# Editing a nanobody against a RelE/ParE family toxin

The surface covered by this nanobody lay where a strand near the target's N-terminus ran beside helices, presenting hydrophobic side chains among charged and polar ones. The target was a RelE/ParE family toxin from a type II toxin-antitoxin system of Alphaproteobacteria. All structures and binding outcomes here were predictions, and none was tested by experiment.

Target sequence: MKRTVRLTQTARRDLLRLEDFLAEKSPEAANRAMNALSGALLSLGEHAERGRPAQEPGLRQINVPFGNSGYVIRYRIGPSAVVVTRVKHARER

Starting nanobody: EVQLVESGGGLVKPGGSLRLSCAASGFAFDDYTMAWFRQAPGKEREFVSAISSDGSTKYVDSVKGRFTISRDNAKNSLYLQMNSLRAEDTAVYYCAAAFFSVRSPGLVAYWGQGTLVTVSS

Residues are numbered sequentially along each chain, without an antibody numbering scheme. Every edit was made to the best nanobody so far, called the current lead.

## 1. Phe99→His + Leu107→Ile

In the binder's CDR3 loop, Phe99 nestled against target Val5, Leu7, Leu41 and Leu42 and made a backbone hydrogen bond to Arg12. Binder Leu107 rested on target Met34. The design scored below the start and was dropped. It could not be placed reliably on the target, so contacts offered no explanation, though polar histidine may have suited that greasy patch poorly.

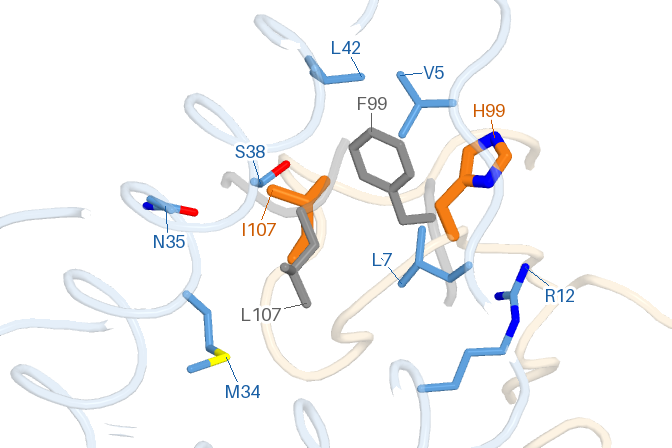
Phe99→His + Leu107→Ile near target Val5, Leu7, Met34 and Leu42, with old side chains gray, new ones orange and target residues blue. Throughout, dashed lines are the polar contacts of just the one model drawn; the description keeps to bonds found in a majority of the models.

## 2. Phe100→Arg + Ser104→Ala

Binder Phe100 lay against target Leu15, Leu16 and Met34, while binder Ser104 hydrogen-bonded to target Asn35. Predicted affinity was lower, and the start remained the current lead. No dependable binding geometry emerged. Putting a charge among hydrophobic residues was a plausible cost, as was removing the serine hydroxyl.

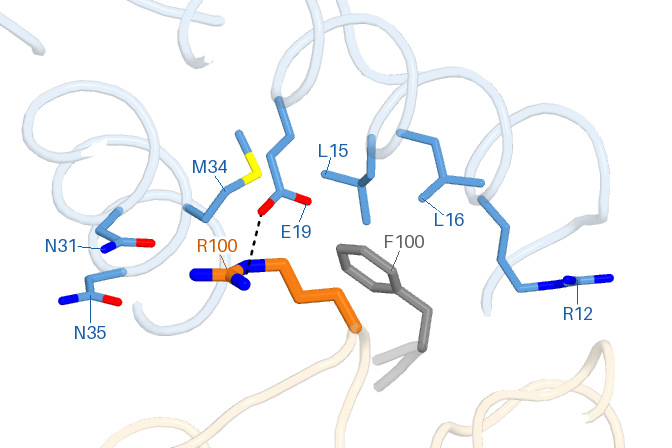
Phe100→Arg beside target Leu15, Leu16 and Met34.

## 3. Phe27→Glu + Ser104→Thr

Phe27, in the binder's CDR1, only grazed target Thr4, and binder Ser104 bonded to target Asn35. Computed binding was essentially unchanged, so neither edit was kept. The glutamate hydrogen-bonded to target Thr4, while the threonine merely brushed Asn31. Binder Glu1 gained a salt bridge to target Lys2, but binder Tyr32 lost its bond to the target's Val5 backbone. Gains and losses may have cancelled.

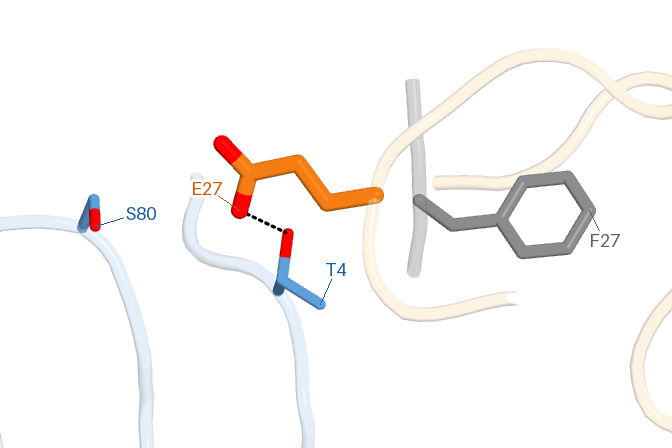
Phe27→Glu with target Thr4 and Ser80.

## 4. Gly106→Ser

Binder Gly106 made only glancing contact with target Asn35 and Ser38. The design scored about level with the current lead and was set aside. The new serine hydrogen-bonded to target Asn35, and binder Ser104 gained a bond to target Asn31. Such bonds may add little when they replace bonds to water.

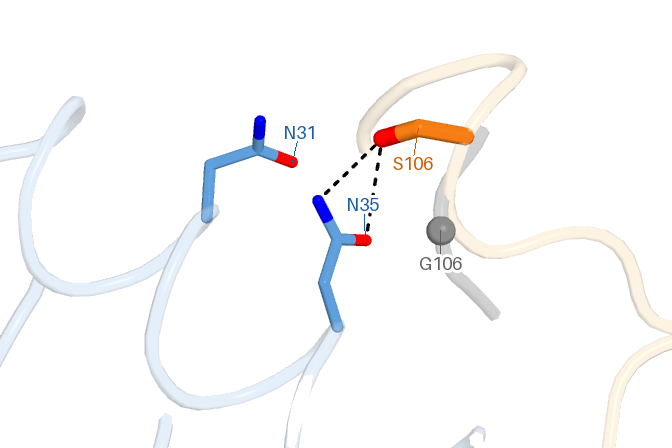
Gly106→Ser near target Asn31 and Asn35.

## 5. Phe100→Leu + Leu107→Val

Both original side chains touched target Met34, and the phenylalanine also reached Leu15 and Leu16. Predicted affinity held roughly steady, leaving the current lead in place. Binder Leu100 retained target Leu15 and Met34, while the valine kept Met34 and added a backbone hydrogen bond to Asn35. Binder Ser104 also bonded to target Asn31. These additions perhaps offset the smaller side chains.

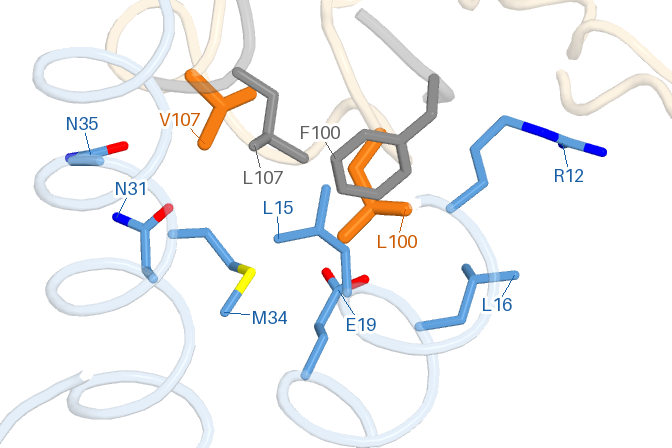
Phe100→Leu + Leu107→Val with target Leu15, Leu16, Met34 and Asn35.

## 6. Val108→Leu

Binder Val108 had no consistent contact with the target. Its replacement underperformed in silico and was discarded. The modelled complex was too uncertain to explain why, although valine might have helped support the shape of CDR3.

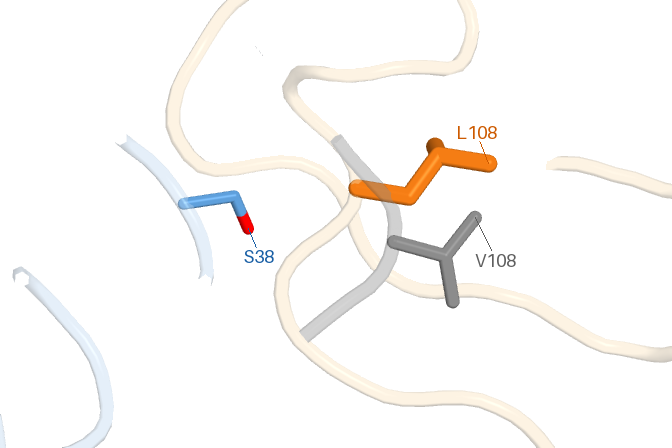
Val108→Leu with target Ser38.

## 7. Tyr32→Phe + Phe99→Pro

Binder Tyr32 hydrogen-bonded to the backbone of target Val5, and binder Phe99 covered the hydrophobic patch around target Leu7. Computed binding went down, and the pair was rejected. There was no trustworthy pose to inspect. Losing the tyrosine hydroxyl, removing the ring at position 99 or constraining the loop with proline could each have contributed.

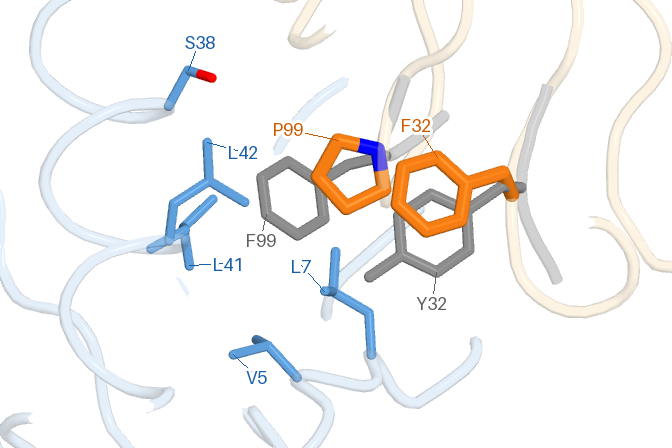
Tyr32→Phe + Phe99→Pro near target Val5, Leu7, Leu41 and Leu42.

## 8. Arg103→Trp + Leu107→Asn

Binder Arg103 formed a salt bridge with target Glu19, and binder Leu107 leaned on target Met34. This design scored far above the start and became the current lead.

The tryptophan lay against target Ala30 and Met34. The asparagine kept contact with target Met34, hydrogen-bonded to Asn31 and made a backbone bond to Asn35. Elsewhere, binder Asp31 gained a salt bridge to target Arg12, and binder Phe100 reached target Leu37. Binder Phe99 picked up target Ser38 but lost its backbone bond to Arg12. Such widespread changes suggested that the loops had settled more favorably, though neither edit could be credited alone.

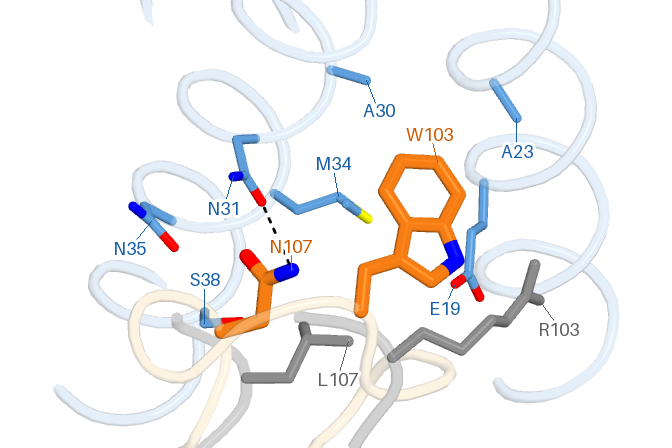
Arg103→Trp + Leu107→Asn among target Glu19, Ala30, Asn31, Met34 and Asn35.

## 9. Ala109→Phe

The methyl group of binder Ala109 sat against target Leu42. The edit was expected to reduce affinity and was not retained. The ring reached target Ser38, Leu41 and Leu42, but binder Phe99 lost target Ser38, and binder Asn107 lost its bond to target Asn31. The added bulk probably crowded its neighbors.

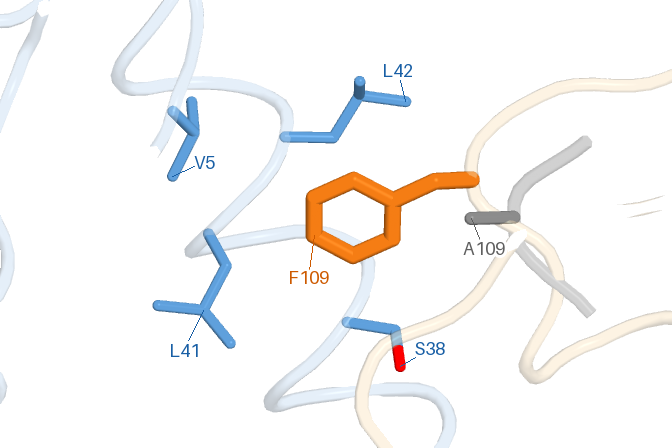
Ala109→Phe beside target Ser38, Leu41 and Leu42.

## 10. Asp31→Glu

Binder Asp31 formed salt bridges with target Arg6 and Arg12, touched Leu7 and hydrogen-bonded to its backbone. With glutamate, predicted affinity was lower, so aspartate stayed. Of those contacts, only the Arg6 bridge survived. Binder Phe100 also lost target Glu19 and Leu37, and binder Ser101 lost its backbone bond to Glu19, although binder Asn107 gained a bond to target Asn35. The charge was unchanged, pointing to side-chain length as the likely problem.

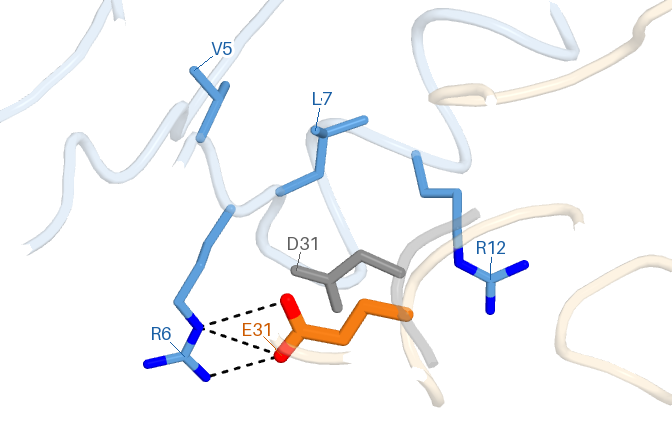
Asp31→Glu with target Arg6, Leu7 and Arg12.

## 11. Trp103→Leu

Binder Trp103 covered target Ala30 and Met34. The leucine design outperformed the current lead in silico and replaced it. Yet leucine made no lasting target contact, and binder Asn107 lost its hydrogen bond to target Asn31. The contacts did not explain the gain, but the tryptophan's packing was evidently dispensable.

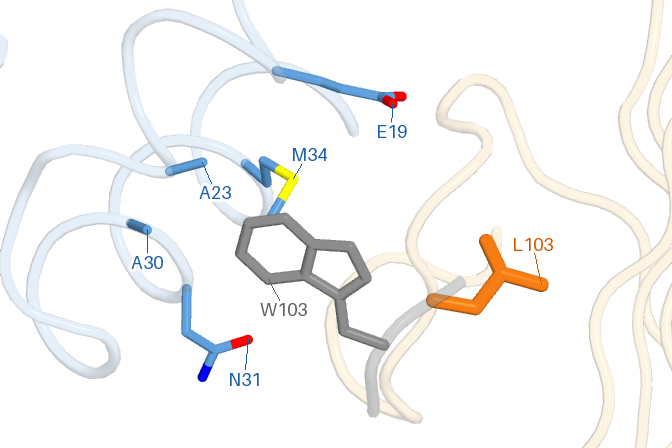
Trp103→Leu near target Ala30, Asn31 and Met34.

## 12. Phe100→Leu + Gly106→Glu

Binder Phe100 now touched target Leu15, Glu19, Met34 and Leu37, while binder Gly106 skimmed target Asn35. Computed binding went down sharply, and both edits were dropped. Leucine retained only target Leu15 and Met34, glutamate hardly engaged Asn35, and binder Asn107 lost its backbone bond to that residue. Leucine had been tolerated in design 5, so the ring may have mattered more in this setting, or the glutamate may have disturbed the loop.

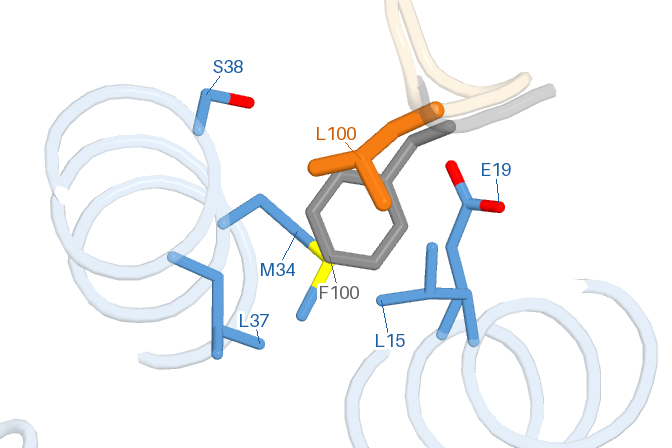
Phe100→Leu among target Leu15, Glu19, Met34 and Leu37.

## 13. Asp30→Glu + Ser101→Met

Binder Asp30 had no stable partner on the target, while binder Ser101 hydrogen-bonded to target Glu19 through both backbone and side chain. Predicted affinity was higher, making this the current lead. The new glutamate formed a salt bridge with target Arg6, and the methionine preserved the backbone bond. Binder Val102 gained contact with target Glu19, while binder Phe99 lost target Val5. Glutamate's longer reach plausibly helped, but the edits were not tried separately.

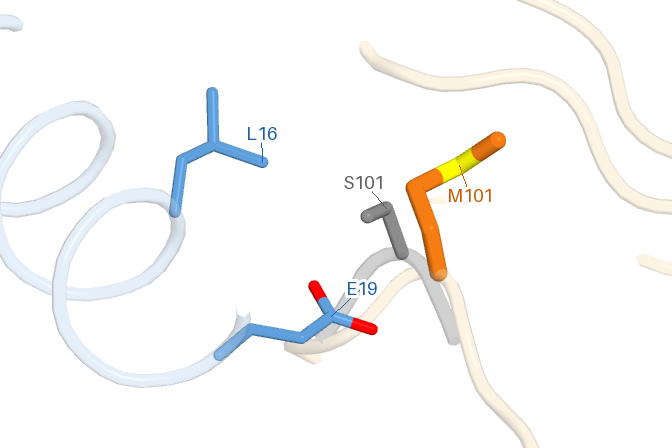
Ser101→Met beside target Leu16 and Glu19.

## 14. Phe99→Tyr

The ring of binder Phe99 sat among target Leu7, Ser38, Leu41 and Leu42. The tyrosine design scored below the current lead and was abandoned. It lost target Leu42 while keeping the others, suggesting that the hydroxyl fitted this largely nonpolar site poorly.

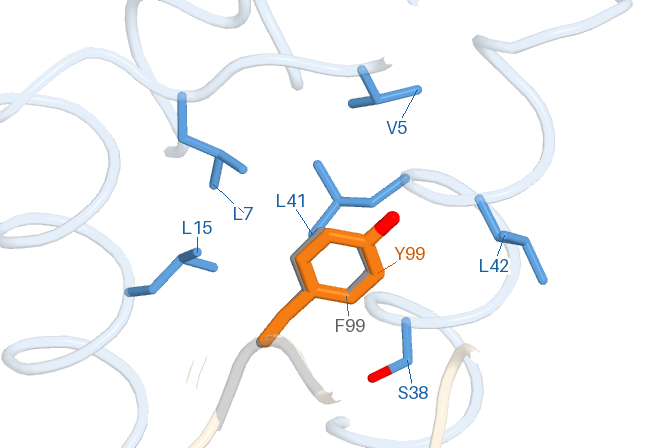
Phe99→Tyr with target Leu7, Ser38, Leu41 and Leu42.

## 15. Glu30→Met + Tyr32→Pro

Binder Glu30 paired with target Arg6, while binder Tyr32 bonded to the target's Val5 backbone and rested on Leu7. Predicted affinity was far lower, and the current lead stood. Methionine touched target Arg6 and made a backbone-to-backbone bond with Val5, but proline found no regular partner. Binder Ala28 lost target Arg6, and binder Asp31 lost both its Arg6 salt bridge and its bond to the target's Leu7 backbone. Together, the edits appeared to loosen CDR1 from the strand.

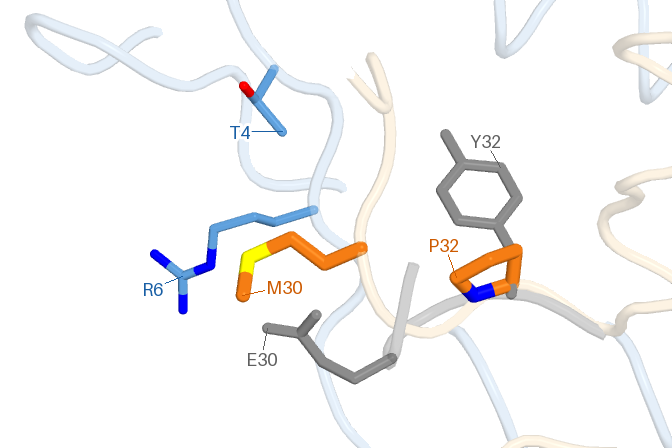
Glu30→Met + Tyr32→Pro near target Thr4 and Arg6, with the old binder laid onto the new pose.

## 16. Phe100→His

Binder Phe100 spanned target Leu15, Glu19, Met34 and Leu37. Histidine underperformed by a wide margin in silico and was not kept. It touched only target Leu15 and Met34. Binder Tyr32 lost target Leu7 and binder Val102 lost target Met34, although binder Phe99 regained target Val5 and binder Asn107 added a bond to target Asn35. The smaller, more polar ring probably filled the site less well.

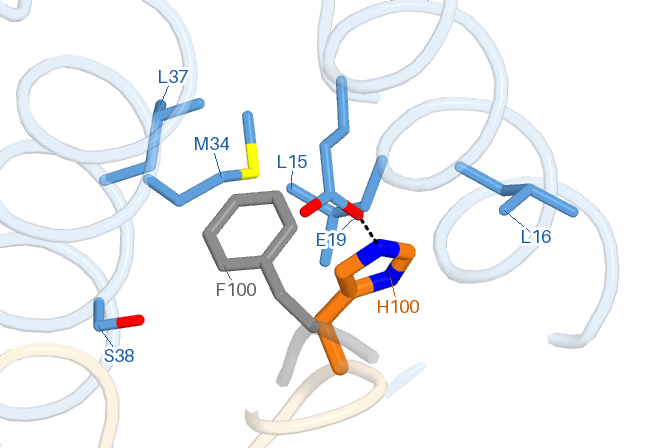
Phe100→His among target Leu15, Glu19, Met34 and Leu37.

## What the target wants from a binder

Design 13 was the overall best and scored far above the start, with a confidently predicted interface. It carried Asp30→Glu + Ser101→Met + Arg103→Leu + Leu107→Asn.

Final nanobody: EVQLVESGGGLVKPGGSLRLSCAASGFAFEDYTMAWFRQAPGKEREFVSAISSDGSTKYVDSVKGRFTISRDNAKNSLYLQMNSLRAEDTAVYYCAAAFFMVLSPGNVAYWGQGTLVTVSS

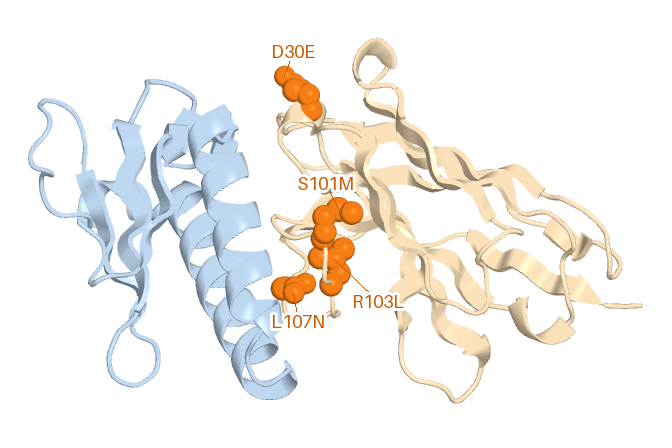
The whole final complex, with the target pale blue, the binder pale orange and side chains that differ from the start as orange spheres.

The predictions favored a hydrophobic center built from CDR3 phenylalanines: binder Phe99 against target Leu7, Leu41 and Leu42, and binder Phe100 against target Leu15, Met34 and Leu37. Alongside them, binder Ala109 and Tyr110 covered target Leu42.

In CDR1, they favored acids of suitable length. The short binder Asp31 engaged target Arg6 and Arg12, while the longer binder Glu30 reached Arg6. Binder Tyr32 offered a hydroxyl to the target's Val5 backbone.

Along the helices, the best design relied partly on backbone hydrogen bonds, from binder Met101 and Val102 to target Glu19 and from binder Asn107 to target Asn35 and Ser38. Binder position 103 needed no direct contact, and leucine was preferred to tryptophan there.

The predictions disfavored more polar residues at binder positions 99 and 100, a longer acid at 31, extra bulk at 108 or 109, and the paired edits that put proline at 32 or 99. An added contact was not enough to raise predicted affinity, especially when neighboring contacts were lost with it.